Biochemist: Which surface does this 64-residue minibinder cover? The target is Armadillo segment polarity protein from Strongyloidea, possibly just one domain of it.

Target sequence: MFLCKTHKLLIFFISENNAIIRLINAYNRQDCSTIFVQEQIVTVLSRLAARRYEEALVSQGAVPMLLEMLTVTDTQHSDYCRRIRYKAAVCIGTLAATGVGLKALYVNQGNSGVYVTPKTIQSCCRRNL

Starting binder: DDDDDLIEILKELIAFYKELLEEVEEEEDEEDEEEIEELREALRNLRIKLRQAIRRRRRRRRRR

Folding the sequences together gives this model.
Amino acid sequence: MFLCKTHKLLIFFISENNAIIRLINAYNRQDCSTIFVQEQIVTVLSRLAARRYEEALVSQGAVPMLLEMLTVTDTQHSDYCRRIRYKAAVCIGTLAATGVGLKALYVNQGNSGVYVTPKTIQSCCRRNL
Amino acid sequence: DDDDDLIEILKELIAFYKELLEEVEEEEDEEDEEEIEELREALRNLRIKLRQAIRRRRRRRRRR
């Protein structure tokens, strides 16, 4: 494995440190469930999906968490939850445009209790959220 | 402990945003200026929260 000082830092951060797995594990601990943290997590995942890191997102287990985030609600933090749902929907839509992402979404559909289809994803991504 | 878990996740998020910012900045694309500003703002906010969490942990650990 050869290191380029400019092109490989984020790829190595993710692959050598299992960075997405670490983020998911921290999210799943009950003590880290603040709504601010949840929004920051989905923001990172969404930015990674937009930058073509879909294989890492899928292989490190982000899809079940994103599906859970599609339905997050809290009447005392409604603005945060709306943004989390929106960012999760955008992230899922980006993944669904890839072969590996779409397959992972299909496999996880029954486990989440959320019926996610390409049409459902596009509906969630409408700009008039 | 609650503060230890929060400190850990904030450090992980900061590390992610730093790597993302470096990648975006090295692409030398002038149209990324808005994204760079958003990443820098996110880093500032995360660092503030990390500092607050460390202070809370330090206050709680002062006793035996």

Structural biologist: The binder's two helices cover a mostly helical surface, with a hydrophobic stretch including the target's Phe13, Leu23 and Val44, flanked by its Arg22 and Arg29 at one end and Arg47 and Arg51 at the other. All structures and outcomes here are computed, with no measurements behind them.

Biochemist: How would you categorise the first binder mutation, E27Q: affinity-enhancing, reducing or neutral?

Structural biologist: Neutral, as predicted, so the starting design stays. Glu27, on the binder's first helix, forms a salt bridge with target Arg51, and glutamine replaces it with a hydrogen bond. A neutral polar partner seems to suffice there.

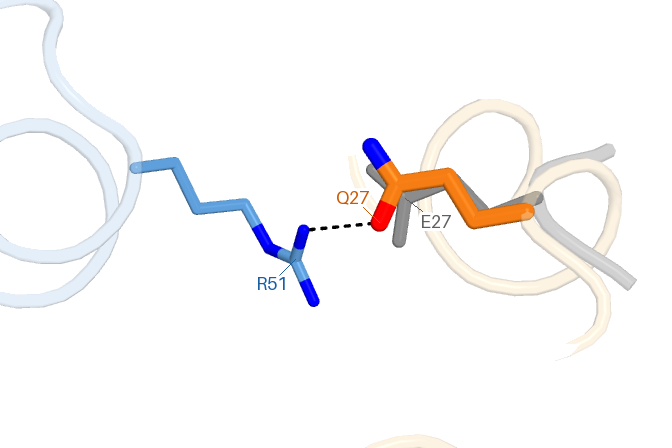
E27Q beside target Arg51, with the old side chain gray, the new one orange and target residues blue. Throughout, dashed lines are the polar contacts of just the one model drawn; the text follows the consensus of the predictions, so the two can differ.

Biochemist: With E23D, is binding tightened or loosened?

Structural biologist: Greatly loosened, by the look of the prediction. Binder Glu23, on the first helix, rests against target Leu10, pairs with Arg51 and hydrogen-bonds to Tyr53. Aspartate keeps the first two partners but trades the last for target His7. The shorter side chain may hold its charge too near nonpolar surface.

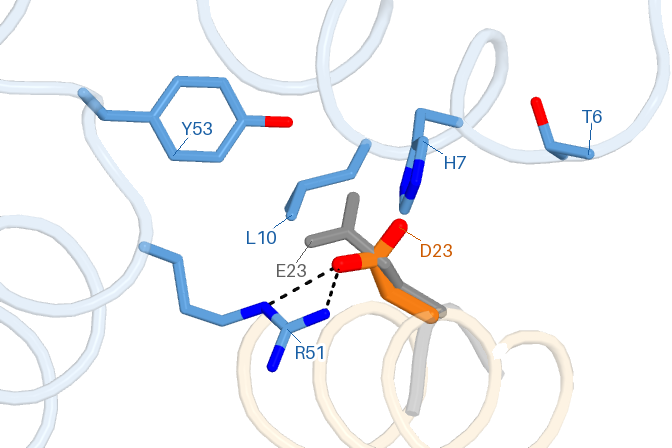
E23D with target Thr6, His7, Leu10, Arg51 and Tyr53.

Biochemist: Tell me whether E22A leaves binding better or worse than in the best design so far.

Structural biologist: Neither; predicted binding is about equal. Glu22 on the binder's first helix only grazes target Leu9, and alanine makes no lasting contact, so there is apparently little to lose.

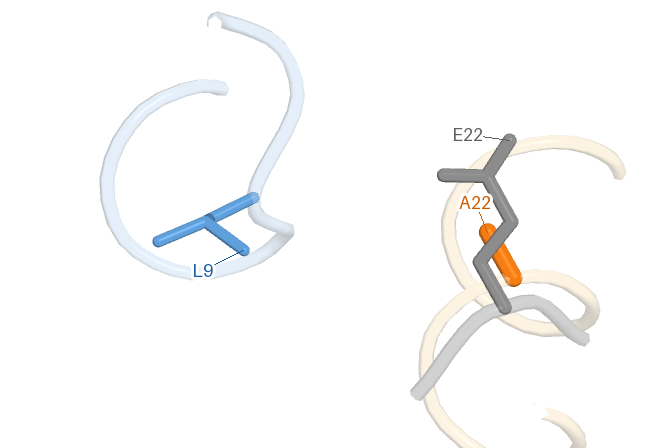
E22A near target Leu9.

Biochemist: Would ordering K49Y give me a better binder than I have now?

Structural biologist: No, a worse one is expected. Lys49, on the binder's second helix, lies against target Phe36, as does the tyrosine. Other contacts disappear, including the salt bridge from binder Glu35 to target Arg51, so the bulky ring may shift how the binder sits.

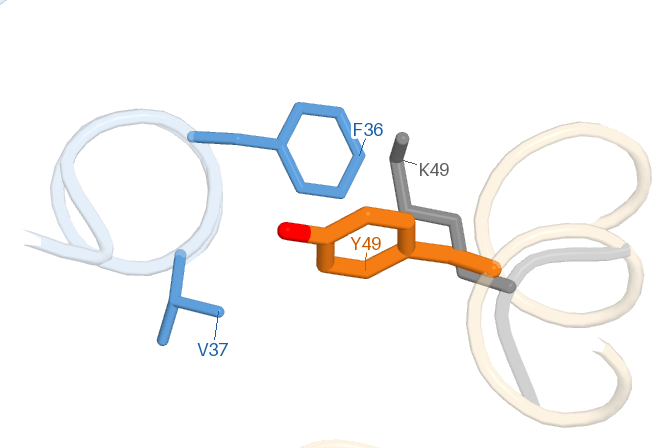
K49Y with target Phe36 and Val37.

Biochemist: Should E23R be considered a downgrade or an upgrade?

Structural biologist: A severe predicted downgrade. The glutamate pairs with target Arg51, whereas the arginine variant cannot be placed reliably on the target. Repulsion between the two positive charges is a plausible cause.

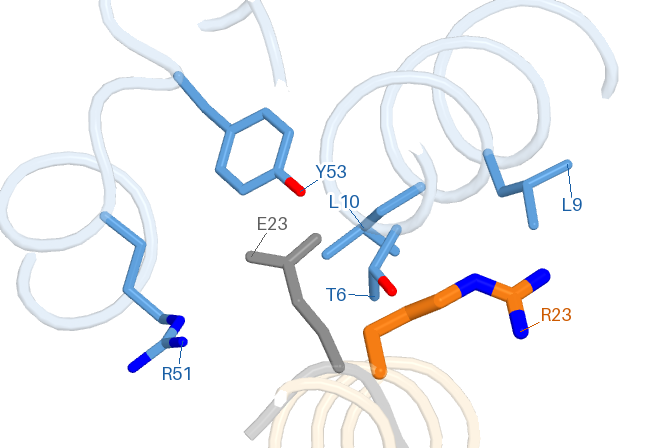
E23R with target Thr6, Leu9, Leu10, Arg51 and Tyr53.

Biochemist: Which affinity category does L39I fall into?

Structural biologist: Affinity-enhancing in the model, and it becomes the best design so far. On the binder's second helix, both leucine and isoleucine lean on target Arg47. Binder Val24 gains contact with target Arg51, while binder Ile9 and Leu20 lose target Leu23 and Leu10, respectively. Branching nearer the backbone may adjust the fit, but the contacts do not clearly explain the gain.

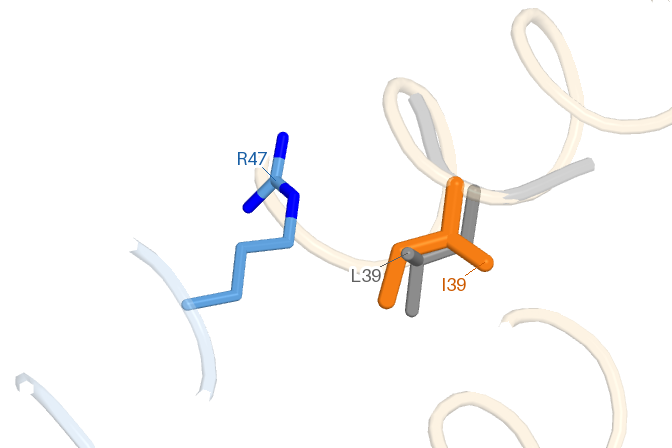
L39I beside target Arg47.

Biochemist: On that background, does L20D tighten or loosen binding?

Structural biologist: It loosens it, going by the prediction. Leu20 on the binder's first helix lies against target Arg47. Aspartate forms salt bridges with both Arg47 and Arg51, but binder Glu38 loses its own bridge to Arg47, and binder Val24 leaves Arg51. The new charge seems to compete with an existing partner while sacrificing nonpolar contact.

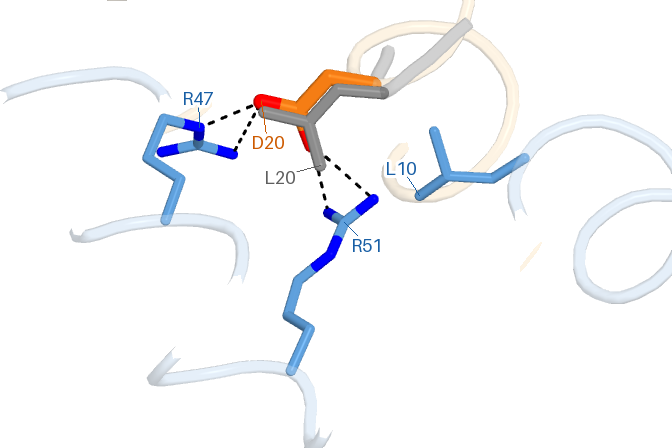
L20D with target Leu10, Arg47 and Arg51.

Biochemist: Does E23V bind better or worse than the best design so far?

Structural biologist: Better, as modelled, and it is carried forward with L39I. Valine gives up the glutamate's bonds to target Arg51 and Tyr53 and nestles against target Thr6 and Leu10. Binder Asp32 now pairs with Arg51, and binder Ile9 regains target Leu23. I infer that this spot prefers a compact nonpolar group, tolerating glutamate because it can carry its negative charge farther out than aspartate.

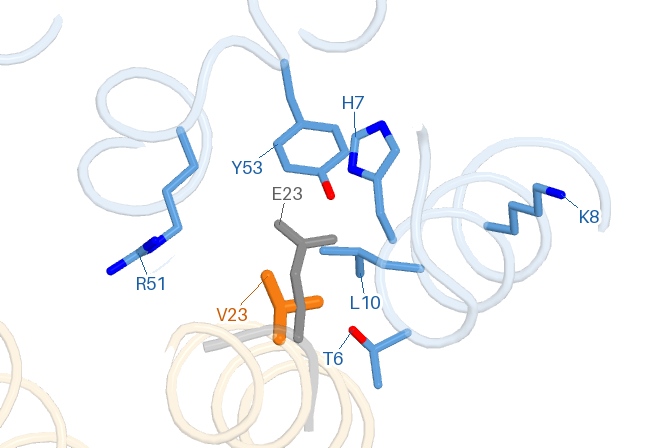
E23V with target Thr6, His7, Lys8, Leu10, Arg51 and Tyr53.

Biochemist: Would I get a better binder by ordering I9K?

Structural biologist: No, a far worse one, by prediction. Ile9 on the binder's first helix sits among target Leu23, Ala26, Cys32 and Val37. Lysine loses Leu23 and keeps the others, probably at the cost of partly burying a charge in a hydrophobic patch.

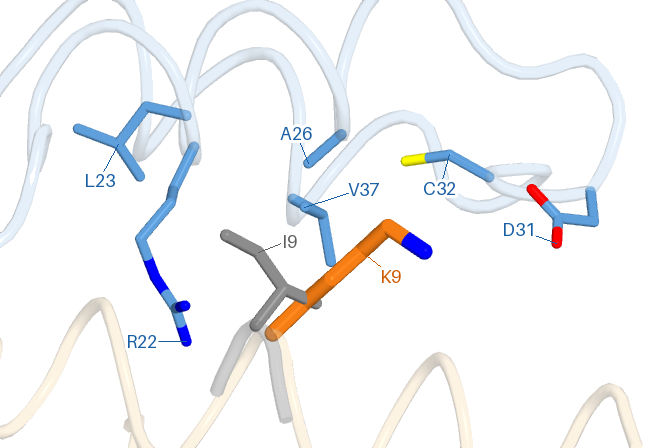
I9K with target Arg22, Leu23, Ala26, Asp31, Cys32 and Val37.

Biochemist: Does the next step, N45L, count as an upgrade or a downgrade?

Structural biologist: Essentially a lateral move in the prediction, so it is not kept. Asn45 on the binder's second helix has no stable target partner, while leucine reaches target Phe36. That extra hydrophobic contact brings no evident benefit.

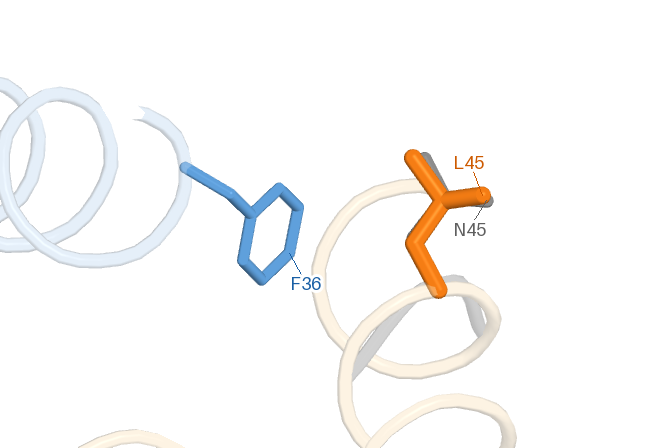
N45L beside target Phe36.

Biochemist: Categorise V23R for me: enhancing, reducing or neutral?

Structural biologist: Strongly affinity-reducing, as computed. The valine's fit against target Thr6 and Leu10 gives way to a complex with no dependable arrangement. As before, a long positive side chain seems ill suited to a spot near target Arg51.

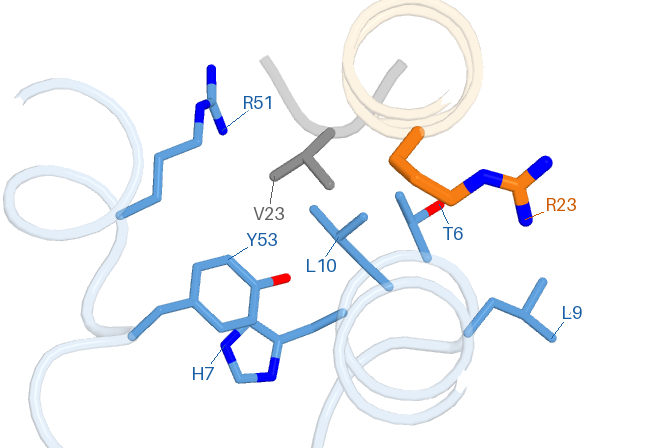
V23R with target Thr6, His7, Leu9, Leu10, Arg51 and Tyr53.

Biochemist: Is binding tighter or looser with E38G?

Structural biologist: Looser, the model suggests. Glu38 on the binder's second helix forms a salt bridge with target Arg47, which glycine hardly reaches. Losing that pairing probably matters, and glycine also tends to destabilise helices.

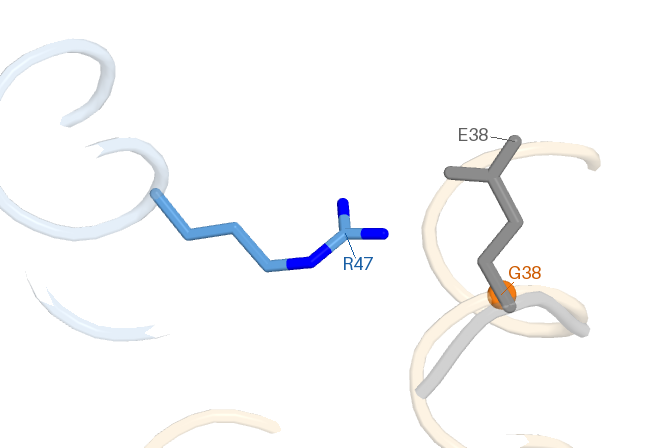
E38G beside target Arg47.

Biochemist: Tell me whether F16A leaves binding better or worse.

Structural biologist: Far worse, according to the prediction. Phe16 on the binder's first helix is surrounded by target Phe13, Ile14, Ala19, Ile20, Leu23, Val44 and Leu48. With alanine, no convincing bound position emerges. A methyl group presumably cannot fill the hydrophobic pocket that holds the ring.

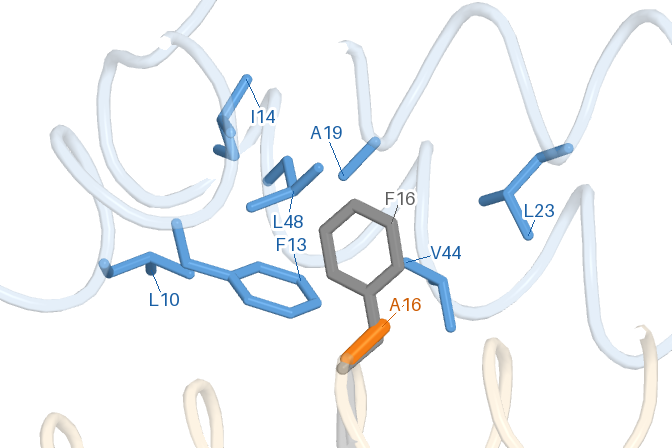
F16A laid onto the earlier design's pose, with target Leu10, Phe13, Ile14, Ala19, Leu23, Val44 and Leu48.

Biochemist: Would ordering E38Y improve on what I have?

Structural biologist: No, it is expected to bind much worse. Tyrosine cannot reproduce the glutamate's salt bridge to target Arg47, and the binder's placement becomes uncertain. Together with the glycine result, this suggests that the negative charge matters, with bulk perhaps an added penalty.

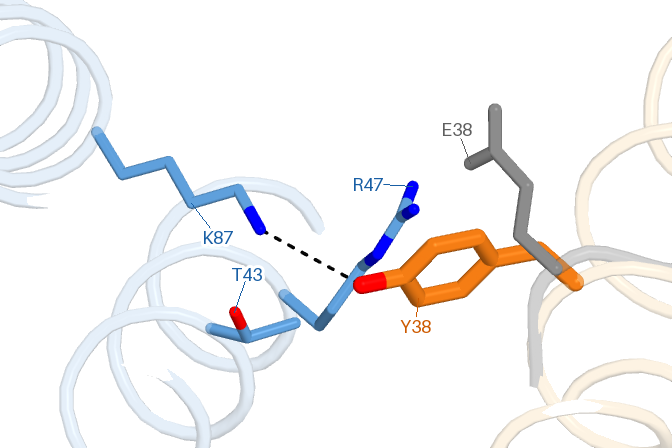
E38Y with target Thr43, Arg47 and Lys87.

Biochemist: Is V24A a downgrade or an upgrade from the best design so far?

Structural biologist: A large downgrade in predicted binding. Val24 on the binder's first helix presses against target Arg51, which alanine only brushes. Binder Ile9 and Phe16 also lose target Leu23 and Ile14, respectively, though binder Glu27 gains a hydrogen bond to target His7. Valine's bulk may help seat the whole helix.

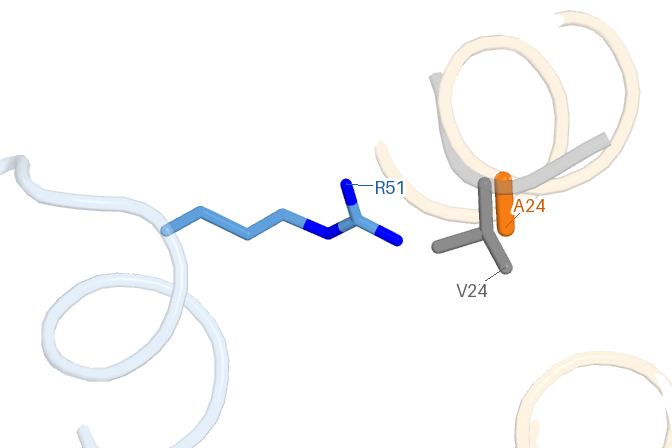
V24A beside target Arg51.

Biochemist: How would you categorise L46Y?

Structural biologist: Sharply affinity-reducing in the model. Leu46 on the binder's second helix contacts target Phe36, whereas tyrosine instead lies against target Gln40 and hydrogen-bonds to it. Binder Tyr17 gains target Arg47, but binder Ile9 and Leu13 lose target Cys32 and Ile41, respectively. The new polar bonds apparently do not repay the disturbed packing.

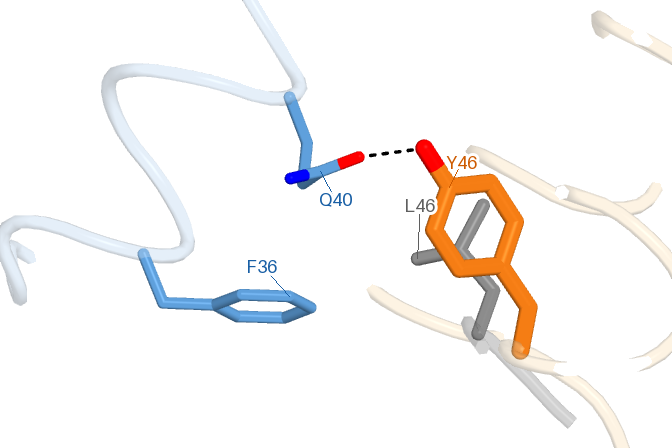
L46Y with target Phe36 and Gln40.

Biochemist: With L20H, is binding tightened or loosened?

Structural biologist: Much loosened, by the look of the model. The leucine rests on target Arg47, while the histidine variant finds no trustworthy docking position. Since aspartate also fares worse than leucine, this site probably prefers a nonpolar side chain.

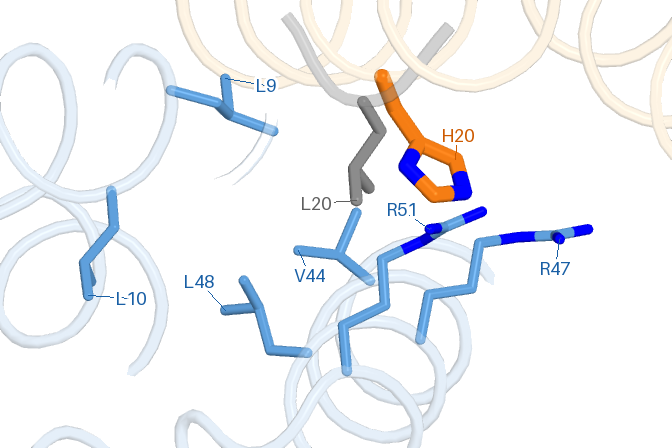
L20H with target Leu9, Leu10, Val44, Arg47, Leu48 and Arg51.

Biochemist: Which design comes out best overall?

Structural biologist: The one carrying L39I and E23V, which is predicted to bind far better than the starting design.

Final binder: DDDDDLIEILKELIAFYKELLEVVEEEEDEEDEEEIEEIREALRNLRIKLRQAIRRRRRRRRRR

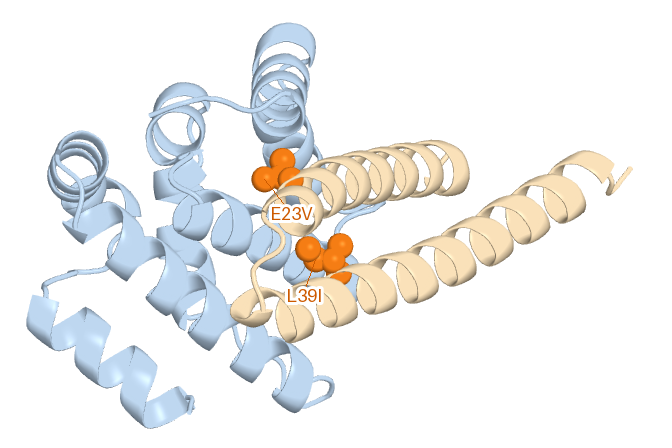
The final complex, with the target pale blue, the binder pale orange and the side chains changed by L39I and E23V as orange spheres.

Biochemist: So what does this target want from a binder?

Structural biologist: The predictions favor a hydrophobic face on the binder's first helix, with a large ring at Phe16, aliphatic side chains at Ile9 and Leu20, and compact branched ones at Val23 and Val24. On its second helix, they favor Ile39 and a negative Glu38 against target Arg47, and Leu46 and Lys49 over tyrosines beside target Phe36. Binder Asp5, Glu12, Asp32 and Glu35 pair with the flanking target arginines, though no step tests them directly, while binder positions 22, 27 and 45 tolerate the mutations tried.

The predictions disfavor shrinking binder Phe16 or Val24, removing the acid at 38, or placing lysine at 9, polar groups at 20, or aspartate or arginine at 23. A new salt bridge or hydrogen bond is best judged by the packing it displaces.